# Fitting a nanobody to an acidic globin surface

How do you grip a protein surface rich in carboxylates? Acidic side chains welcome hydrogen bonds and salt bridges, but water already serves them well, and displacing it has a cost. That is the problem posed by this largely helical site on a globin domain-containing protein from Gammaproteobacteria.

Target sequence: MNTVALFNDSFEKCLHGRYSTFFERFYRNFEQRQPEVRRMFQGTDVQRRYDMFEESILILVDYSANGTASENLERLATLHTSKGATPEMFDEWMDALIQTLREVDPQFDDNAEFAWRDILSTGLEYLKNSARVAIQKSS

Starting nanobody (VHH): QVQLQESGGGLVEAGGSLRLSCLGSGLNLGGGSTGWFRQAPGKEREFVASINWRSGSTNYADSVKGRFTISRDNAKNTVYLQMSSLKPEDTAVYYCAGRDSDLNIVWGQGTQVTVSS

Co-folded model of the target and the binder:
Amino acid sequence: MNTVALFNDSFEKCLHGRYSTFFERFYRNFEQRQPEVRRMFQGTDVQRRYDMFEESILILVDYSANGTASENLERLATLHTSKGATPEMFDEWMDALIQTLREVDPQFDDNAEFAWRDILSTGLEYLKNSARVAIQKSS
Amino acid sequence: QVQLQESGGGLVEAGGSLRLSCLGSGLNLGGGSTGWFRQAPGKEREFVASINWRSGSTNYADSVKGRFTISRDNAKNTVYLQMSSLKPEDTAVYYCAGRDSDLNIVWGQGTQVTVSS
């Protein structure tokens, strides 16, 4: 089973035409895993949060495909570290994403989970590294 | 041909430790991930842990965080799962999964871990 095909099919099935419903469920799951997230994004417009979520996934996928950090990935990293994001929050972001995919797609399986985790892993590590560096500088 | 071979399973008492190995000749060590899933009797297979071959990025299921450690040895084409503080609930067949150079998922045959109380 091809990981890129699995990811693309799952992305289209779960998010295409369903962005607001998916994102509302995702944020609820993410906040339950990491209550600090609610405070971190307090004051950010709901529509802007949905747009940032979609952009974040596309930026991470782009990094996995190209292997070099884009200006957009660097901007994403800076934004999250300025809001106090921790490496653990990115892990919980990934877990909440998988949880939400399983909730909205009854056919979401282990192959799809492997594909999503694999494709996003390197970009998430970039973000986690930026958070580690920011924490060290502030201590 | 890419093939995954798990080893290190067996019977262990609660609180004990085991180390599983996944030998993956022909996996894409330059960019792919390899990880572990498990299936307990009567349950669906679930994610346990994964590691990216290039970046070393790790990911863990909530149920194993703090007890299991995944690591890799690129020279030996091997991924390890160090399991500690084992519980009867960890009893399952453990499967490794990886990504080959054609971006296809490859599954191993599984190794049984049984944790007795």

All structures and binding changes here come from computation, and none has been observed experimentally. Numbering runs sequentially along each chain and follows no antibody scheme. Target residues are marked as such, and all others belong to the nanobody. Each mutant is made from, and compared with, the current lead, which at first is the starting design.

## CDR1 and CDR2 along the target helix

Problem: Up, down or flat: what does S33G do to predicted binding?

Solution: Down, sharply. In CDR1, S33 rests against target D118 and hydrogen-bonds to it through both side chain and backbone. With glycine, the model cannot place the nanobody reliably. Losing the side chain, and perhaps loosening the loop, may undermine this anchor. The edit is dropped.

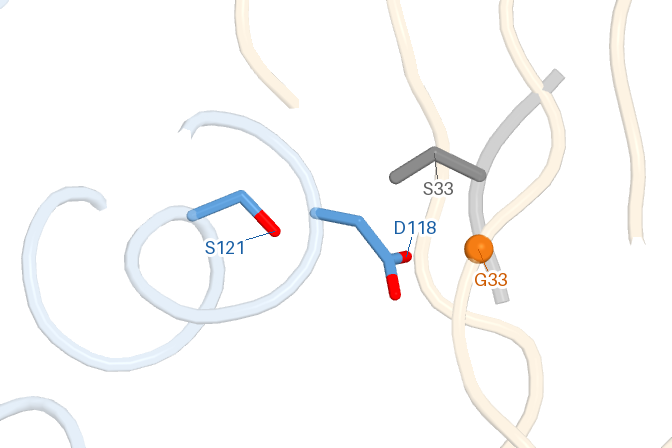
S33G near target D118 and S121, with the old side chain in gray, the new one in orange and target residues in blue. Here and below, any dashes link polar atoms that lie close in one sampled model; the text counts only contacts that most of the models share.

Problem: Is predicted binding lower or higher after S33N with G56S?

Solution: Much lower. N33 keeps the backbone bond to target D118, but its side chain bonds to target S121 instead. CDR2 position 56 has no lasting contact before or after. S57 gains a bond to target K128, while N59 loses target R117 and R99 loses target T3. Either edit could be responsible, and neither is kept.

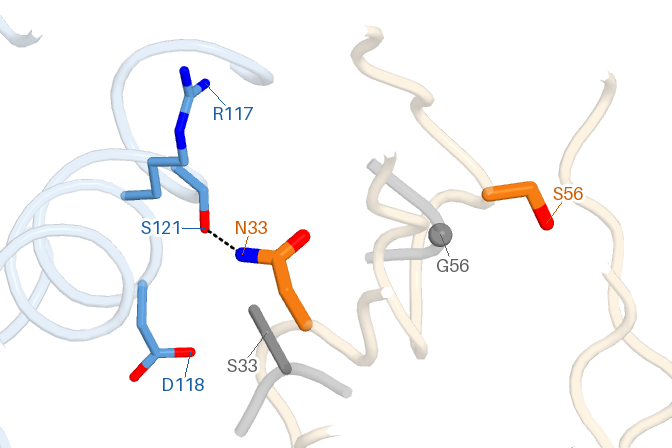
S33N and G56S, with target R117, D118 and S121.

Problem: Does N52S tend to improve or spoil binding in the model?

Solution: It tends to spoil it. N52 in CDR2 hydrogen-bonds to target S121, whereas the shorter serine only grazes target T122. S33 also loses its packing against target D118, and R99 against target T3. Asparagine's reach seems useful, and it stays.

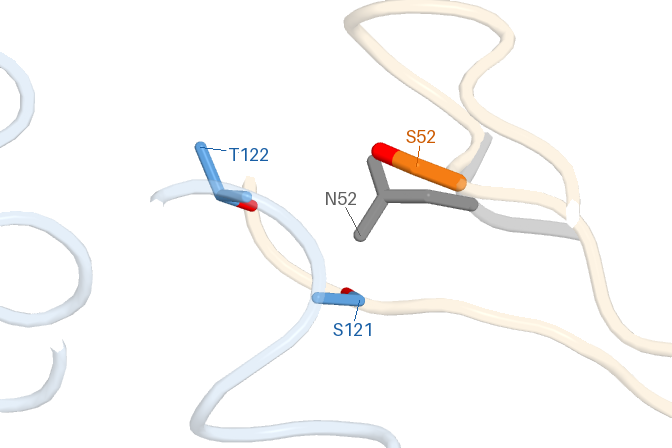
N52S, with target S121 and T122.

Problem: If we swap in S57G, is the nanobody expected to hold on any differently?

Solution: Yes, it is expected to hold on better. S57 in CDR2 lies against target E125 and hydrogen-bonds to it, while glycine hardly reaches it. The contacts do not explain the gain. Perhaps the bond fails to repay the displaced water, or glycine lets the loop relax. This mutant becomes the current lead.

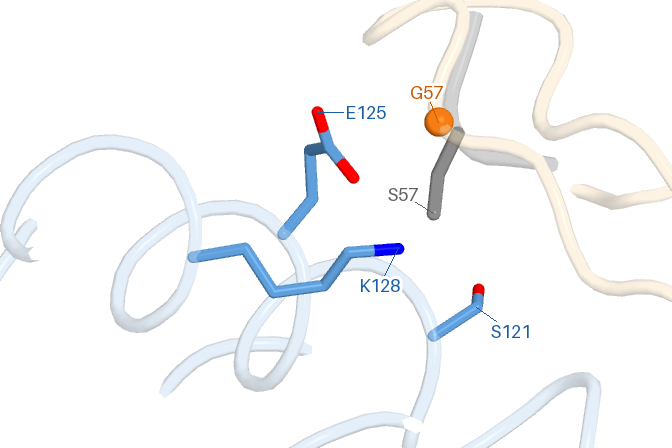
S57G, with target S121, E125 and K128.

Problem: Is predicted binding impaired by S33I with R99K?

Solution: Not at all; it is enhanced. In the current lead, S33 bonds to target D118 and S121. Isoleucine keeps the backbone bond to target D118 and nestles against target F114, R117 and D118. In CDR3, K99 preserves the salt bridge to target D118 but gives up arginine's contact with target T3 and F114.

Nonpolar packing may be a good trade for serine's hydroxyl, though the credit cannot be divided between the edits. Both are carried forward.

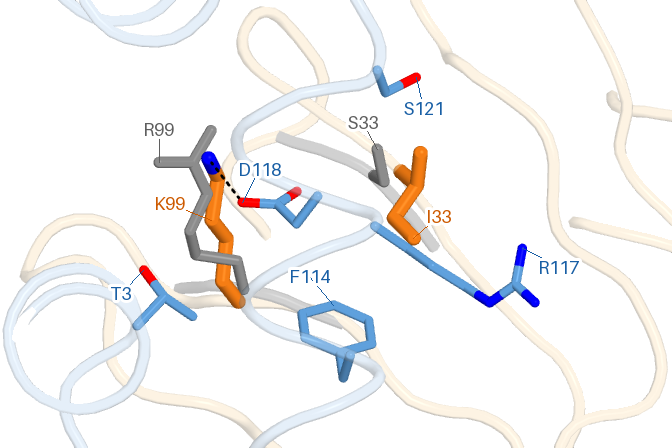
S33I and R99K, with target T3, F114, R117, D118 and S121.

## CDR3 and the target's N-terminal region

Problem: Is the L103R mutant predicted to be a poorer binder than the current lead?

Solution: No, an equivalent one. Position 103 in CDR3 holds target T3 through backbone hydrogen bonds, which arginine retains. It adds contact with target V4, while framework K65 loses its salt bridge to target D95. The backbone appears to do the work here, and leucine stays.

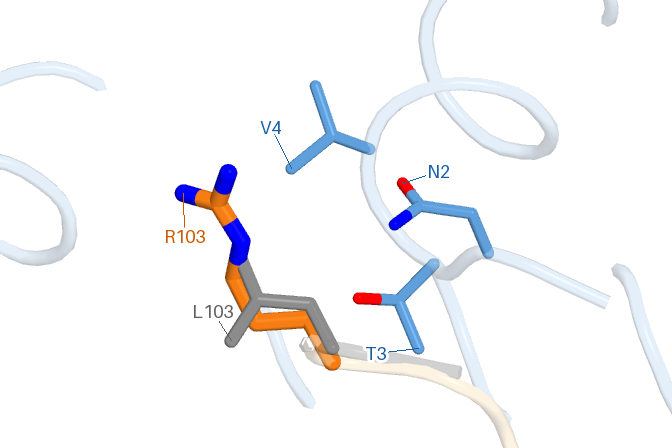
L103R, with target N2, T3 and V4.

Problem: Does A97L send predicted binding up, down or nowhere?

Solution: Far down. A97, at the base of CDR3, sits against target F114, and the leucine mutant has no dependable docking arrangement. A methyl group probably fits where a larger branched side chain crowds the ring. Alanine stays.

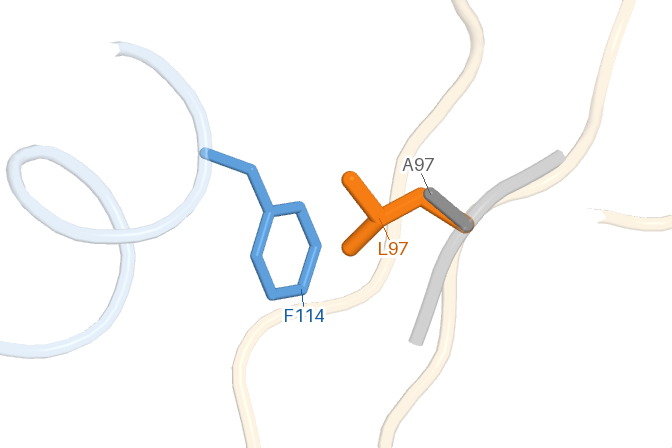
A97L laid onto the earlier design's pose, with target F114.

Problem: After L103F, is computed binding lower or higher?

Solution: Neither; it is essentially the same. Phenylalanine preserves the backbone bonds to target T3 and its ring adds no contact, again suggesting that this side chain contributes little. The current lead is unchanged.

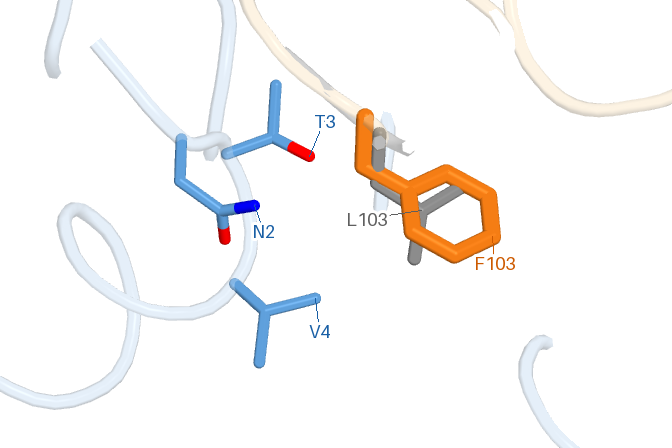
L103F, with target N2, T3 and V4.

Problem: Would R54N together with L103F be expected to improve or spoil binding?

Solution: It seems to do neither. In CDR2, R54 only brushes target G67 and T122, and asparagine makes no persistent contact. F103 keeps the bonds to target T3, and N52 gains contact with target E125. At this stage R54 apparently has little to lose. Neither edit is kept.

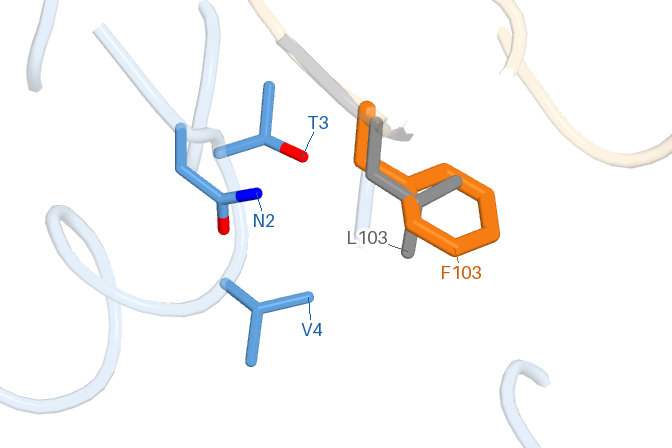
The L103F edit, with target N2, T3 and V4.

## CDR2 near target T122 and E125

Problem: With S55F, does the modelled nanobody hold the target any differently?

Solution: Yes, its predicted hold is better. S55 in CDR2 touches and hydrogen-bonds to target E125. Phenylalanine gives up that bond and lies across target T122 and E125, whose carbon atoms offer some nonpolar surface.

N52 now leans on target E125, and R54 gains hydrogen bonds to target Y63 and the backbone of target G67. The ring may therefore help seat the whole loop. This mutant becomes the current lead.

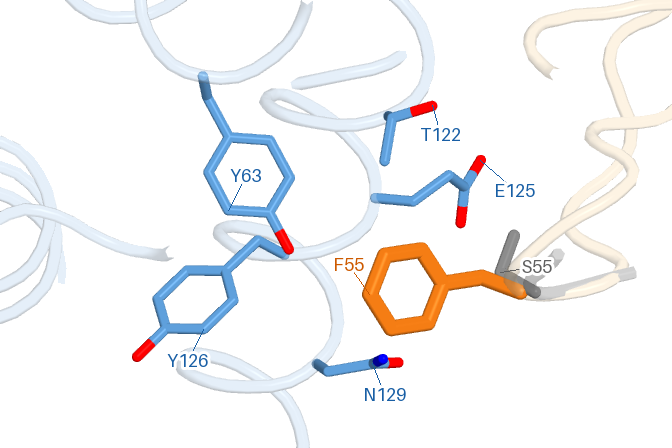
S55F, with target Y63, T122, E125, Y126 and N129.

Problem: Does G57S impair computed binding?

Solution: Yes, it does. Serine restores the packing and hydrogen bond with target E125, and N59 gains a bond to target D91. However, F47 loses target E113, R54 loses target T122, and K65 loses its salt bridge to target E92. Serine may nudge the wider interface out of position. Glycine, now favored in both directions of the swap, stays.

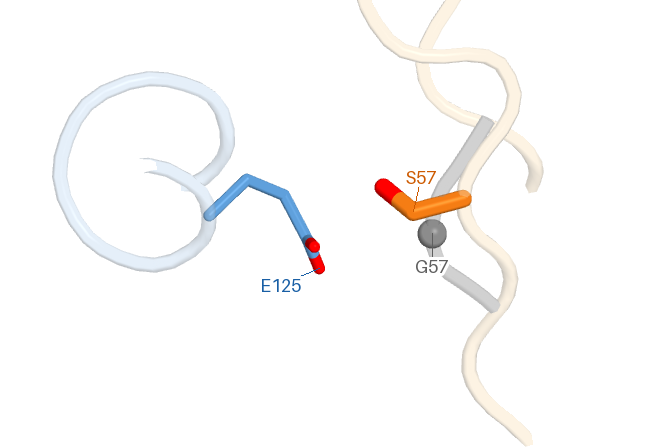
G57S, with target E125.

Problem: Do R54L and G98N together make a poorer predicted binder than the current lead?

Solution: Yes, a far poorer one, with no trustworthy pose. Leucine cannot supply R54's side-chain bonds to target Y63 and G67. G98 in CDR3 only skims target F114, but a side chain there may crowd or distort the loop. The effects cannot be separated, and both edits are dropped.

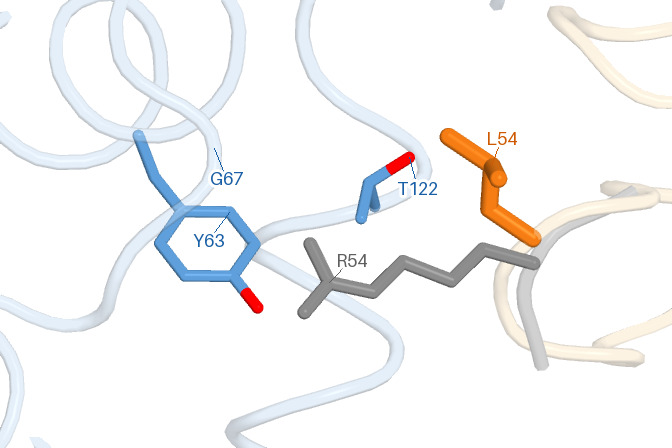
R54L laid onto the earlier design's pose, with target Y63, G67 and T122.

## The CDR3 loop and the CDR2 tip

Problem: With G98F and I105P, is predicted binding up, down or flat?

Solution: Steeply down, and the model settles on no reliable complex. I105 in CDR3 fits among target T3, L6, N111 and F114 and makes a backbone bond with target M1. Proline lacks a backbone NH and restricts the chain, so it could disrupt this arrangement. Phenylalanine also adds bulk at 98, close to target F114. Either could suffice, and neither is kept.

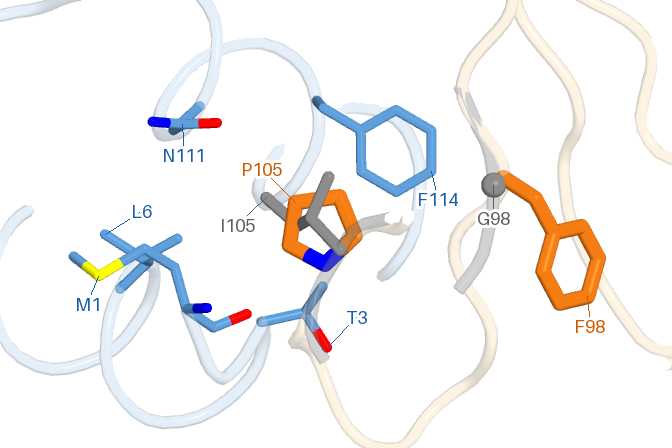
I105P and G98F laid onto the earlier design's pose, with target M1, T3, L6, N111 and F114.

Problem: Is expected binding lower or higher with F55H and L103W?

Solution: Far lower. H55 keeps none of phenylalanine's steady contact with target T122 and E125. W103 loses the backbone bonds to target T3 and meets target L58 instead, suggesting a shifted pose. F47 also loses target E113, N52 loses target E125, and R54 loses target Y63. The more polar histidine, the bulky tryptophan or both may be the cause. The current lead stands.

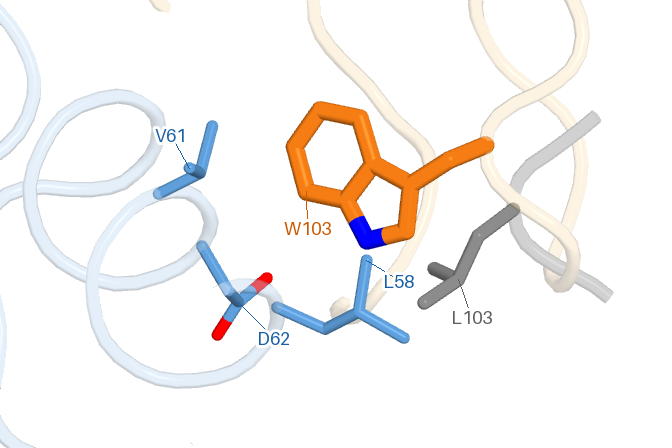
L103W, with the old binder laid onto the new pose and target L58, V61 and D62 drawn.

Problem: Does N104S tend to help or harm modelled binding?

Solution: Apparently neither. N104 in CDR3 rests against target M1 and bonds to the backbone of target N2, while serine makes only glancing contact with them. These interactions at the chain's end seem to be worth little. Asparagine stays.

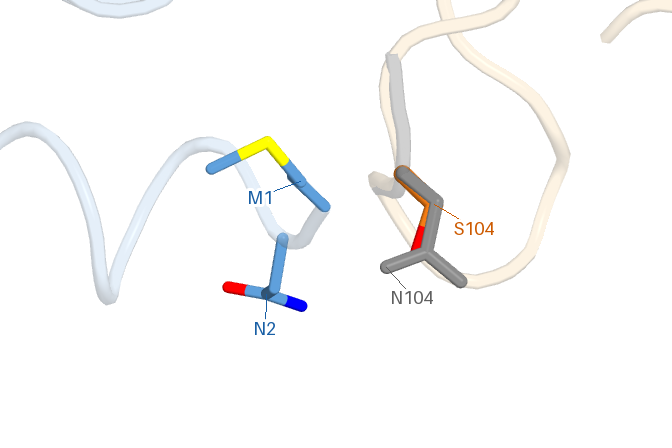
N104S, with target M1 and N2.

## What this target wants

The best design overall carries S33I, S55F, S57G and R99K. It is predicted to bind far better than the starting nanobody, with a confidently modelled interface.

Final sequence: QVQLQESGGGLVEAGGSLRLSCLGSGLNLGGGITGWFRQAPGKEREFVASINWRFGGTNYADSVKGRFTISRDNAKNTVYLQMSSLKPEDTAVYYCAGKDSDLNIVWGQGTQVTVSS

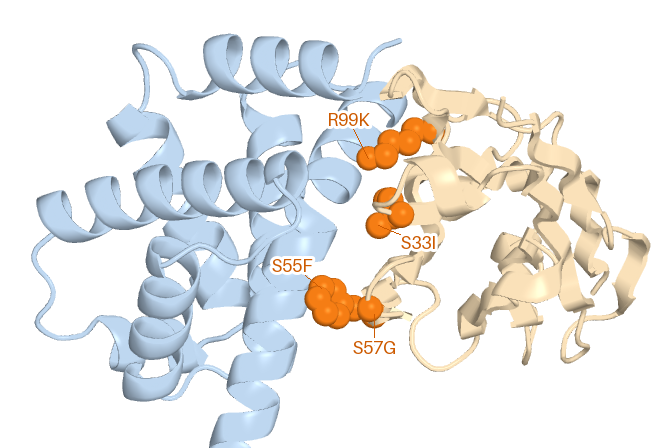
The final complex, with the target in pale blue, the nanobody in pale orange and side chains that differ from the start as orange spheres.

Around target F114 and D118, the predictions favor a close nonpolar fit with a positive charge beside it. I33 and K99, tested as a pair, provide this, alongside small A97 and G98 and the packing of I105. Near target S121, T122 and E125, they favor asparagine at 52, phenylalanine at 55 and glycine at 57. With F55 present, R54 reaches target Y63 and G67.

At the target's N-terminus, the modelled grip relies largely on the backbone of positions 102, 103 and 105. Position 103 tolerates leucine, arginine or phenylalanine, and 104 accepts serine. The framework contacts were not varied: F37, R45, F47 and W107 cover target D110, N111, E113, F114 and R117, while D62 pairs with target R33 and K65 with target E92 and D95.

The predictions argue against glycine at 33, serine at 52 or 57, and leucine at 97. They also counsel caution with asparagine at 33, leucine at 54, histidine at 55, serine at 56, any side chain at 98, tryptophan at 103 and proline at 105, although each appeared only in a paired edit. On this acidic surface, they often favor a snug fit over another hydrogen bond to a carboxylate.